Mutating a nanobody against a Deinococcus DUF2171 protein

A histidine on a beta strand, able both to hydrogen-bond and to offer a flat ring for packing, marked the site addressed here on a DUF2171 domain-containing protein from Deinococcus. The binder was a nanobody, numbered sequentially along its chain, as was the target. Every verdict on binding came from assessing the interface of a predicted structure, so structures and outcomes alike were computed rather than measured.

Target sequence: MTYSDNDPHPDVQPGMEVVCSDSYVHGHVISTSGPYLQTTDPDGRAHHLPLSAVSHVDSQVHLNMTHQELINAL

Starting nanobody: QVQLVESGGGLVQAGGSLRLSCAASGSIFNVVLMGWYRQAPGKERELVAAIVIRNGNTYYADSVKGRFTISRDNAKNTVYLQMNSLKPEDTAVYYCAAAARGRAGAYWGQGTQVTVSS

Co-folded model of the target and the binder:
């Protein structure tokens, strides 16, 4: 066990589409690793987003920030 | 729709090697990411390796870095996982997955068993 057993978003799955709060498509889930969500955008750039950036999960992973806010935080 | 067909699993001694293959077919033009994930009994499914289709960038779980290599044959729409220096803890069902633009979830293969004996 490399991280906490308490996973606040256990329904995050590899390959899920990741969207910003303004509906901008950021990319797709590669994996979760401890407190981080690993993603890739369509251009092949990887990002490590804190799981605290996830607002909710349905068929997609929804972030609690807009695309511009995400760019500024990366 | 995308179909994924895995092959190459089997039984191998610790220290040995296997090569897994995953052939993608169907509506593959929107596939942006392909990768291998594994699940051992009683454990969560975990990333092994992934490759971005557009630029070939690769990502690995720490537990396999230096031992496993993911690669892609563009002409055949096939990704491979070369697994070297295998350990008993690598024993799992290995699943191929593909993420596509416009699809909320991944496409998954049926899985192939890899068993590493000590």
């Amino acid at each position: 066990m490399t991280y906490s057993d308490n996973d606040p978003h256990p329904d995050v799955q590899p390959g899920m589409e990741v969207v910003c709060s303004d509906s901008y498509v950021h990319g797709h889930v590669i994996s979760t690793s401890g407190p981080y969500l690993q993603t890739t955008d369509p251009d092949g750039r990887a990002h490590h987003l804190p799981l605290s950036a996830v607002s909710h999960v349905d068929s997609q992973v929804h972030l609690n920030m807009t695309h511009q806010e995400l760019i500024n935080a990366l | 729709q995308v179909q994924l067909v895995e092959s190459g699993g089997g039984l191998v001694q610790a220290g040995g090697s296997l090569r897994l293959s995953c052939a993608a077919s169907g509506s593959i033009f929107n596939v942006v990411l392909m990768g291998w994930y594994r699940q051992a009994p009683g454990k969560e499914r975990e990333l092994v390796a992934a490759i971005v289709i557009r630029n070939g960038n690769t990502y690995y779980a720490d537990s396999v870095k230096g031992r496993f290599t993911i690669s892609r044959d563009n002409a055949k729409n096939t990704v491979y996982l070369q697994m070297n220096s295998l350990k008993p803890e690598d024993t799992a069902v290995y699943y191929c997955a593909a993420a596509a633009r416009g699809r909320a979830g991944a496409y998954w293969g049926q899985g192939t068993q890899v068993t590493v004996s000590s």

In the starting model, the target's His28 met Val32 of CDR1 and Ala99 and Ala100 of CDR3. CDR2 lay along the target's Thr40 to Ala46, and the framework touched the target's Pro14, Ile30 and Ser31. Each variant was built on, and compared with, the best design so far, called the template.

V32Y, in CDR1, gave a much poorer predicted binder. Valine had packed against the target's His28, whereas the tyrosine variant could not be placed reliably on the target, leaving no new contacts to explain the loss.

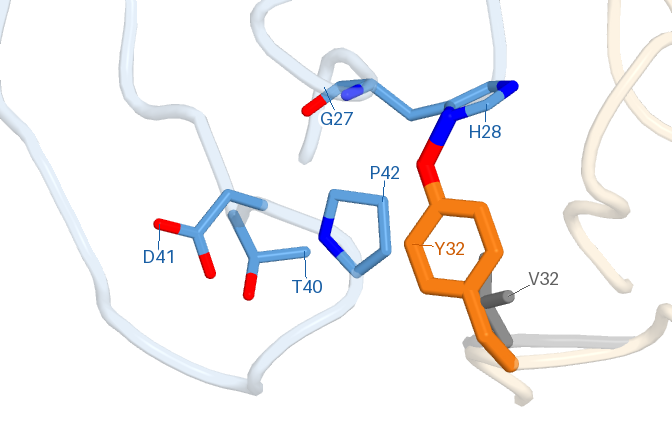
V32Y beside the target's His28, Thr40, Asp41 and Pro42, with the old side chain gray, the new one orange and target residues blue. Each close-up shows one of several predicted models, with close polar atoms joined by dashes; only those that persist from model to model count as bonds in the text.

R54S in CDR2, with A99N and A104Y in CDR3, was a large predicted loss. Serine could not reproduce the salt bridge from Arg54 to the target's Asp43, and larger residues replaced alanines lying against the target's Gly15, His28 and Ser59. With no trustworthy model of the complex, the cause stayed open.

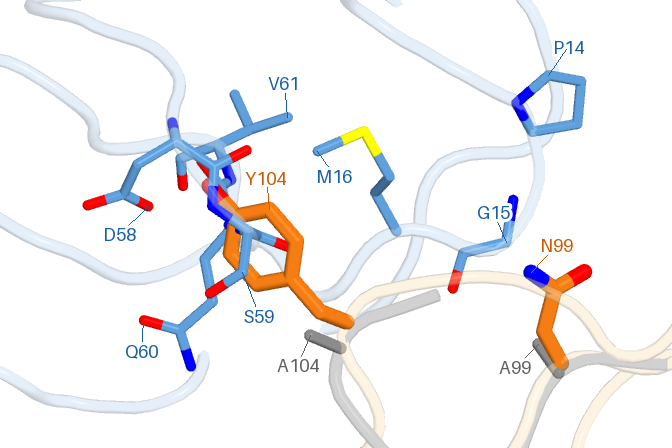
A104Y and A99N laid onto the template's pose, near the target's Gly15, Met16 and Ser59.

V52E, in CDR2, was predicted to be very damaging. Valine had rested on the target's Thr40 and Gly44. The variant found no dependable binding position, perhaps because a carboxylate is costly to bury and would sit near the target's acidic Asp41 and Asp43.

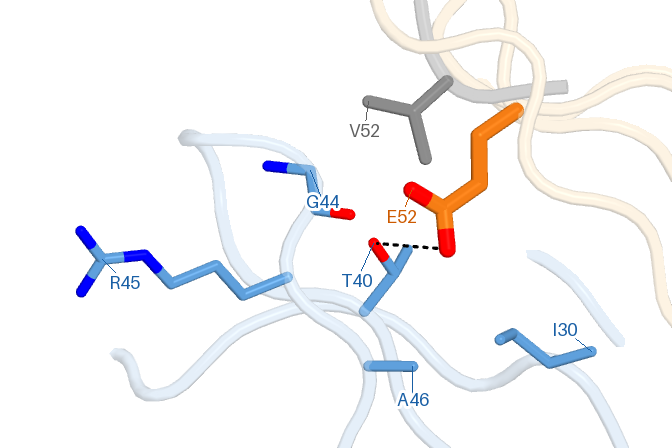
V52E near the target's Ile30, Thr40 and Gly44.

V32Y, R54K and A99I together made a much better predicted binder, which became the template. Where valine had only packed on the target's His28, Tyr32 also hydrogen-bonded to it and to the Thr40 backbone, and packed on Asp41 and Pro42. The binder's Lys54 kept the salt bridge to the target's Asp43, and Ile99 offered a larger nonpolar side chain to the target's Gly15 and His28. Elsewhere, the binder's Tyr59 gained packing and a hydrogen bond with the target's Thr40, and Arg101 reached the target's Pro42.

Tyrosine seemed well suited to spanning this patch, with a ring for packing and a hydroxyl for polar partners. Yet V32Y alone had fared badly, so any benefit apparently depended on one or both accompanying mutations.

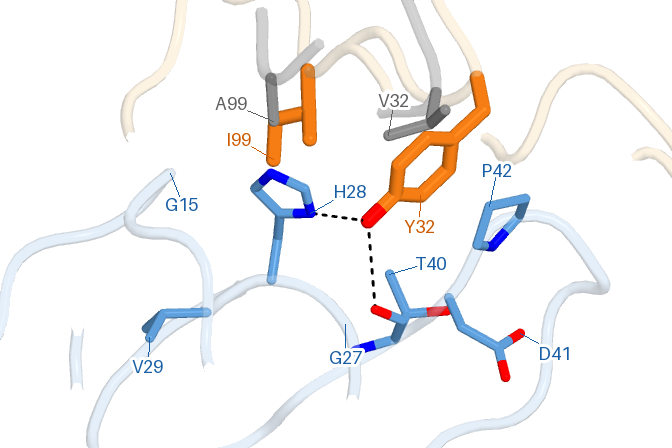
V32Y and A99I with the target's Gly15, His28, Thr40, Asp41 and Pro42.

R103K, A104L and G105P, all in CDR3, produced a large predicted loss. The backbone of Arg103 had hydrogen-bonded to the target's His28, but Lys103 packed on the target's Gln60 instead. Leu104 lost alanine's backbone bond to the target's Glu17 and its packing on Ser59, while Pro105, like the glycine before it, only grazed the target. The binder's Ala106 shifted its backbone bond from the target's Gly15 to Pro14, and the binder's Tyr59 let go of the target's Thr40. The loop seemed to have slipped along the target.

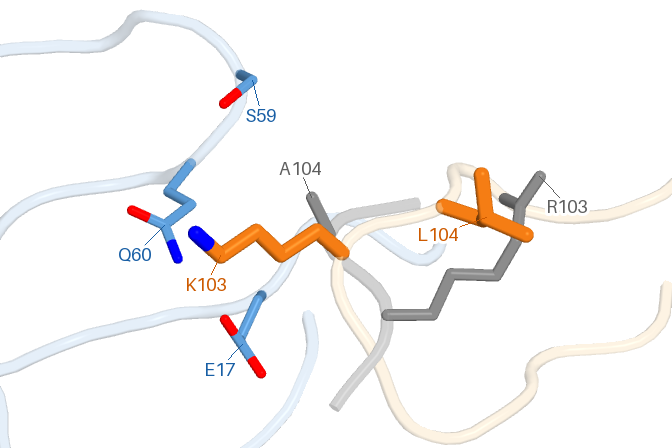
A104L and R103K near the target's Glu17, Ser59 and Gln60.

A106G, also in CDR3, yielded a far poorer predicted binder. Glycine kept the backbone hydrogen bond to the target's Gly15 but lost alanine's packing there, and the binder's Tyr59 stopped packing on the target's Thr40. These small changes hardly explain so large an effect, though glycine may also have loosened the loop.

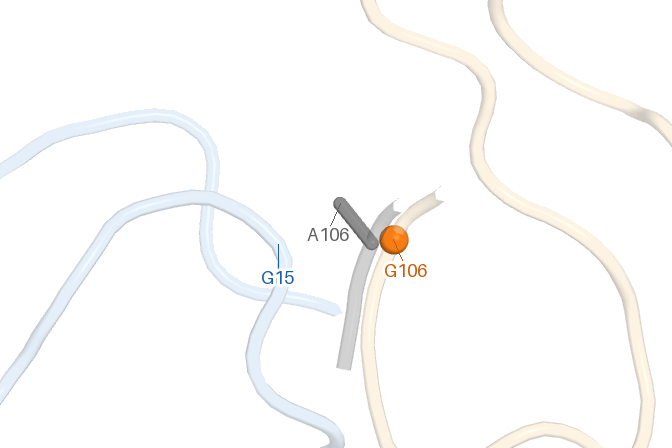
A106G beside the target's Gly15.

Y32I, N57K and I99F, one in each CDR, were predicted to be severely damaging. Isoleucine could not supply the side-chain hydrogen bonding of Tyr32, lysine replaced an asparagine bonded to the target's Gly44 backbone, and phenylalanine added bulk by the target's Gly15 and His28. No credible complex emerged to separate these effects.

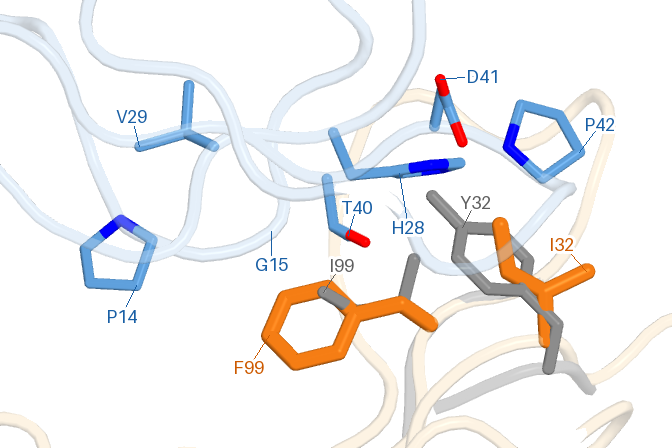
Y32I and I99F near the target's Gly15, His28, Thr40 and Pro42.

N55L in CDR2, with A100V and A104M in CDR3, brought a steep predicted loss. Leucine lacks the amide of Asn55, which had bonded to the target's Asp43 backbone. The binder's Ala100 had only brushed the target's His28, while Ala104 sat against the target's Glu17 and Ser59. Crowding was possible, but the variant's placement was too uncertain to tell.

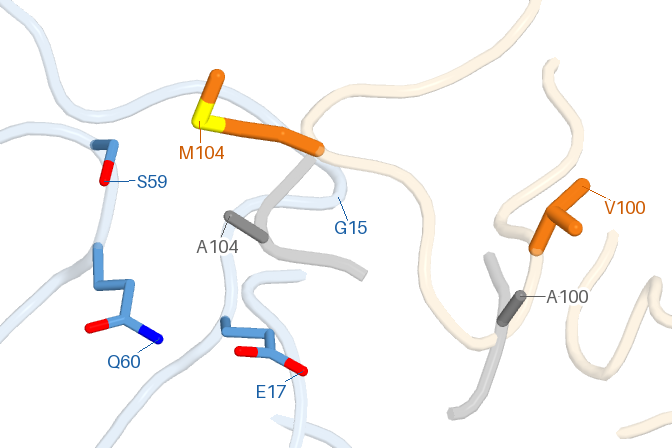
A104M and A100V near the target's Gly15, Glu17, Ser59 and Gln60.

A104S, in CDR3, was a predicted gain and was carried into the template. Alanine had made a backbone bond to the target's Glu17 and packed on Ser59. Serine hydrogen-bonded to the backbones of both those residues and packed on Glu17. The bond to the target's Gly15 backbone also passed from the binder's Ala106 to Gly105. A hydroxyl probably suited this spot because it could satisfy exposed backbone groups while adding little bulk.

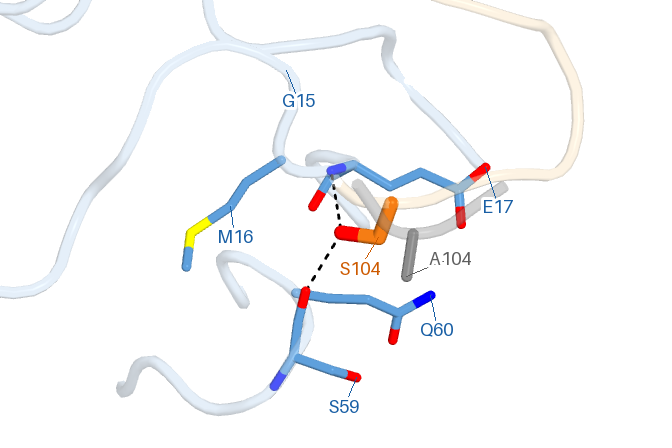
A104S among the target's Gly15, Glu17, Ser59 and Gln60.

I99Y, A100S and R101I, consecutive in CDR3, gave a much poorer predicted binder with no reliable placement. In the template, Ile99 had packed on the target's Gly15 and His28, the Ala100 backbone had bonded to that histidine, and Arg101 had lain on the target's Pro42. The tyrosine may have been too large, although it was not tested alone.

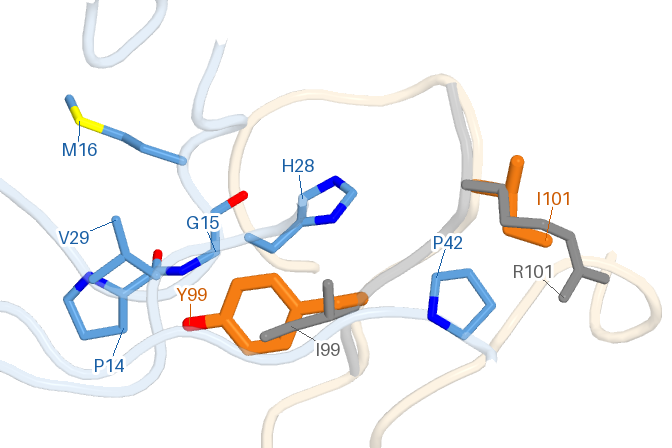
I99Y and R101I laid onto the template's pose, near the target's Gly15, His28 and Pro42.

Y32W in CDR1, with S104I and A106Y in CDR3, was predicted to be highly damaging. The binder lost the hydroxyls of Tyr32, by the target's His28, and Ser104, by the target's Glu17, and gained a ring where Ala106 had skimmed the target's Pro14 and Gly15. Lost bonds or added bulk could have been responsible, but no convincing complex was obtained.

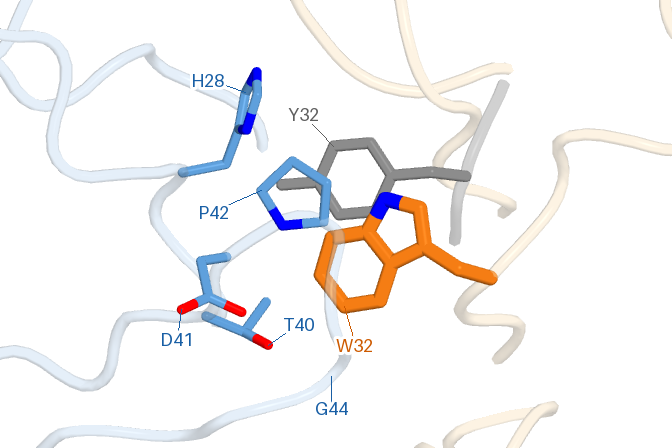
Y32W beside the target's His28, Thr40, Asp41 and Pro42.

K54L and Y59G in CDR2, with S104A in CDR3, amounted to a large predicted loss, and the binding position became uncertain. Leucine could not form a salt bridge with the target's Asp43. Glycine removed a tyrosine that had covered the target's Ile30, Thr40 and Ala46 and hydrogen-bonded to Thr40 and the Gly44 backbone. S104A undid the earlier gain, so each mutation plausibly cost something.

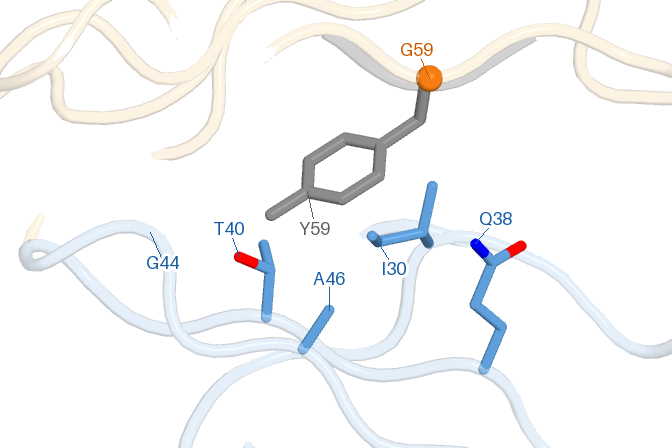
Y59G laid onto the template's pose, near the target's Ile30, Thr40, Gly44 and Ala46.

L33Q, Y59S and I99K, spread over the three CDRs, made a far poorer predicted binder that could not be positioned with confidence. Leu33 had made only glancing contact with the target's Thr40. Serine was presumably too short to replace the binder's Tyr59 on the target's Ile30 and Ala46, and lysine brought a charge to where Ile99 had packed on the target's Gly15 and His28.

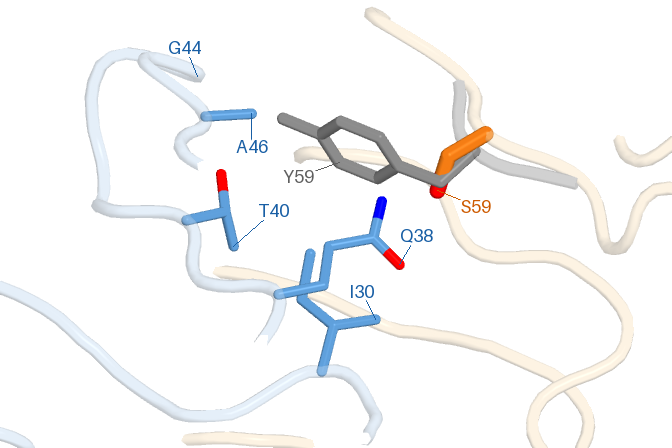
Y59S laid onto the template's pose, near the target's Ile30, Thr40 and Ala46.

Y32V, restoring the original CDR1 residue, was a predicted loss. Valine held no lasting contact where tyrosine had linked the target's His28 with Thr40, Asp41 and Pro42. The binder's Leu33 settled on the target's Ile30 and Thr40, but Asn55 and Asn57 lost their bonds to the target's backbone, and the binder's Tyr59 left the target's Ile30. In this template, tyrosine therefore mattered in its own right, perhaps partly by keeping CDR2 seated.

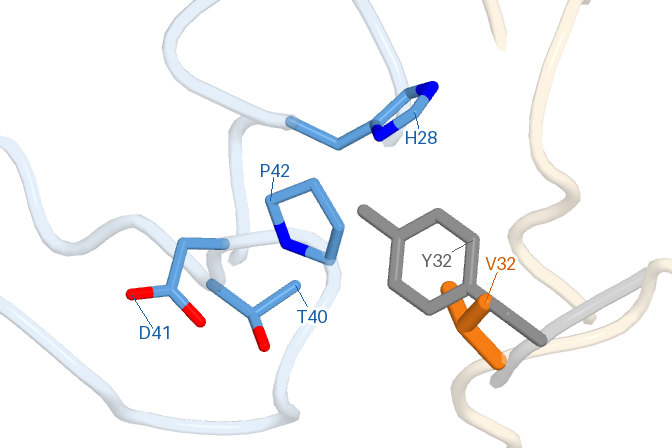
Y32V beside the target's His28, Thr40, Asp41 and Pro42.

Y32L in CDR1, with I99V and S104W in CDR3, was predicted to be badly damaging. Leucine had no hydroxyl for the target's His28 region, valine shortened the side chain lying on the target's Gly15, and tryptophan replaced the small serine by the target's Glu17 and Ser59. The model was too unreliable to show which mattered most.

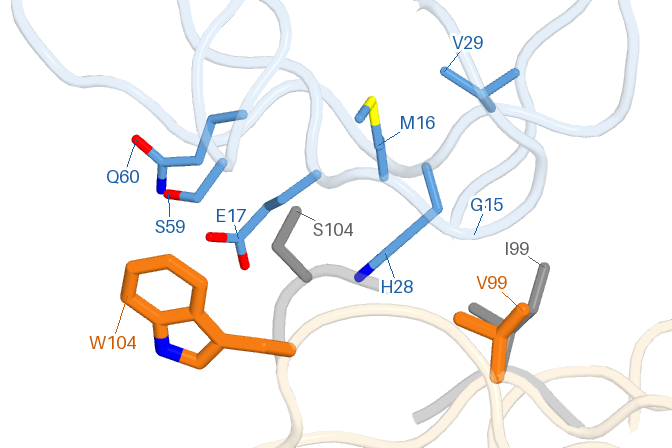
S104W and I99V laid onto the template's pose, near the target's Gly15, Glu17, His28 and Ser59.

Y59W, in CDR2, gave a poorer predicted binder. Tryptophan still packed on the target's Ile30, Thr40 and Ala46, but lost tyrosine's hydrogen bonds to Thr40 and the Gly44 backbone. This suggested that an aromatic ring did only part of the job, and that the hydroxyl at its tip counted too.

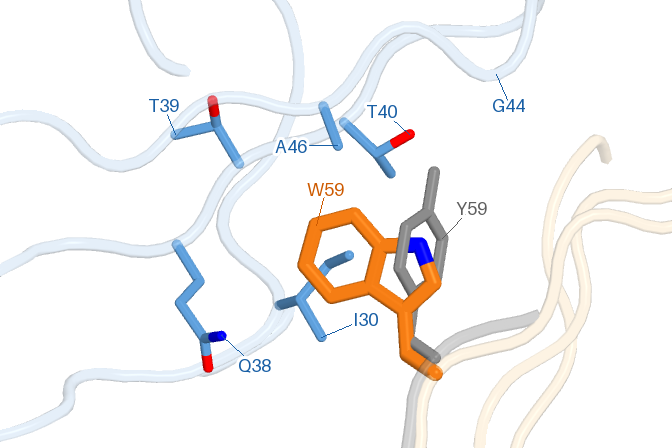
Y59W against the target's Ile30, Thr40, Gly44 and Ala46.

S104I, G105L and A106V, in CDR3, were a large predicted loss, with no well-defined complex. Ser104 and Gly105 had bonded to the target's backbone at Glu17, Ser59 and Gly15, while Ala106 touched only lightly. Larger nonpolar side chains may have prevented the close approach that such bonds require.

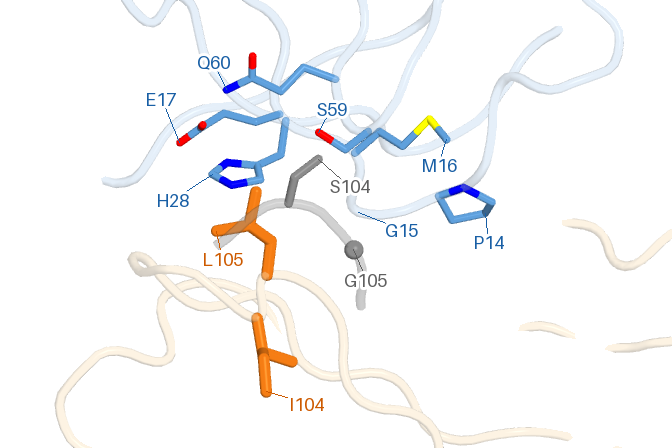
S104I and G105L laid onto the template's pose, near the target's Gly15, Glu17 and Ser59.

Y32H, in CDR1, was predicted to be damaging. Histidine kept both packing and a hydrogen bond with the target's His28, but no longer engaged Thr40, Asp41 or Pro42. The binder's Leu33 gained packing on the target's Thr40, while Leu47, Asn57 and Tyr59 lost contacts with the target's Ser31, Gly44 and Ile30, respectively. The smaller ring apparently could not span the whole patch.

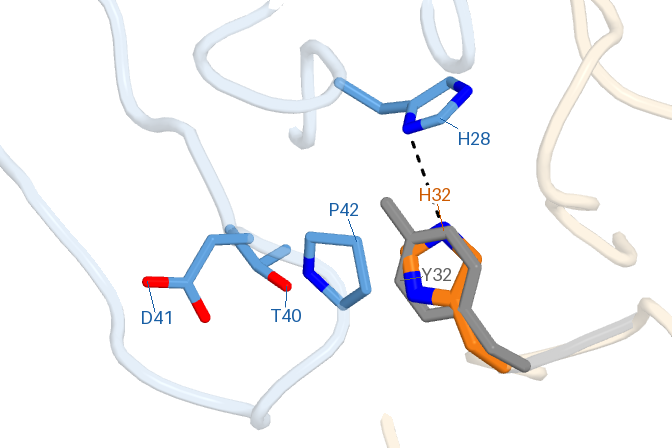
Y32H beside the target's His28, Thr40, Asp41 and Pro42.

Y32I in CDR1, with S104A and G105T in CDR3, resulted in a much poorer predicted binder. Ile32 merely grazed tyrosine's former partners. Ala104 kept a backbone bond to the target's Glu17 but none to Ser59, and Thr105 lost glycine's bond to the target's Gly15. As with Y32V, the binder's Asn55 and Asn57 released the target's backbone, and new contacts from Leu33 and Arg101 evidently did not compensate.

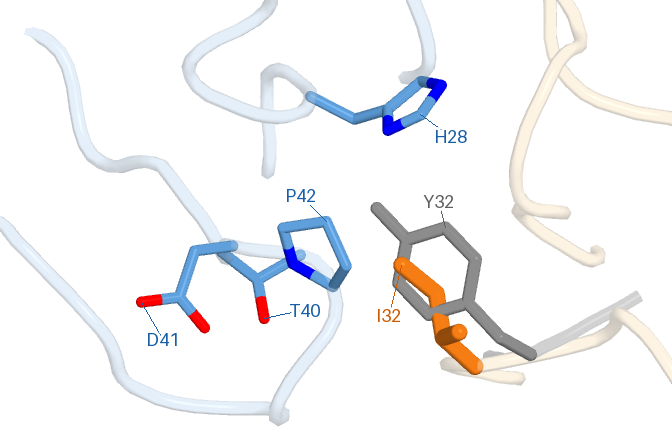
Y32I beside the target's His28, Thr40, Asp41 and Pro42.

The best design overall carried V32Y, R54K, A99I and A104S. It was a much better predicted binder than the starting nanobody, and its interface was modelled with confidence.

Final nanobody: QVQLVESGGGLVQAGGSLRLSCAASGSIFNVYLMGWYRQAPGKERELVAAIVIKNGNTYYADSVKGRFTISRDNAKNTVYLQMNSLKPEDTAVYYCAAIARGRSGAYWGQGTQVTVSS

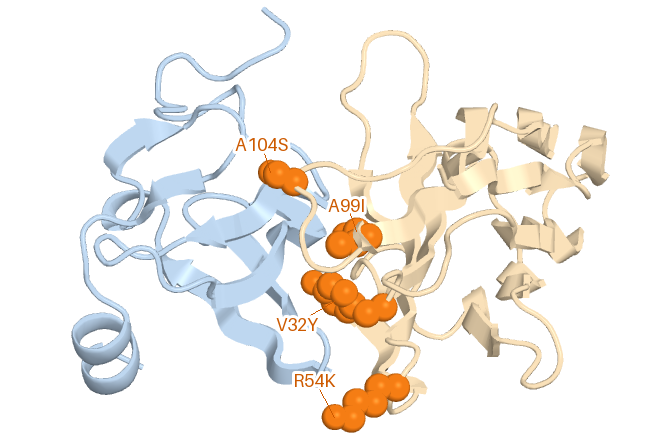
The final complex, with the target pale blue, the binder pale orange and side chains that differ from the start as orange spheres.

For this target, the predictions favored a tyrosine at binder position 32 to link the target's His28 with Thr40 to Pro42, but only in a design that also had Lys54 and Ile99. Those two kept a positive charge by the target's Asp43 and nonpolar packing on Gly15 and His28, though neither was tested alone. A second tyrosine, at binder position 59, was favored for covering the target's Ile30, Thr40 and Ala46 while hydrogen-bonding there. The binder's Asn55 and Asn57 held the target's backbone at Asp43 and Gly44, and the unchanged framework met the target's Pro14, Ile30 and Ser31.

Along the target's Gly15, Glu17 and Ser59, the predictions favored small residues that let the backbones meet: serine at binder position 104, followed by glycine and alanine. They argued against glutamate at binder position 52, glycine at 106, tryptophan at 59, and valine or histidine in place of the established Tyr32. Bulky side chains at binder positions 104 to 106 also looked best avoided, although that evidence came only from combined mutations.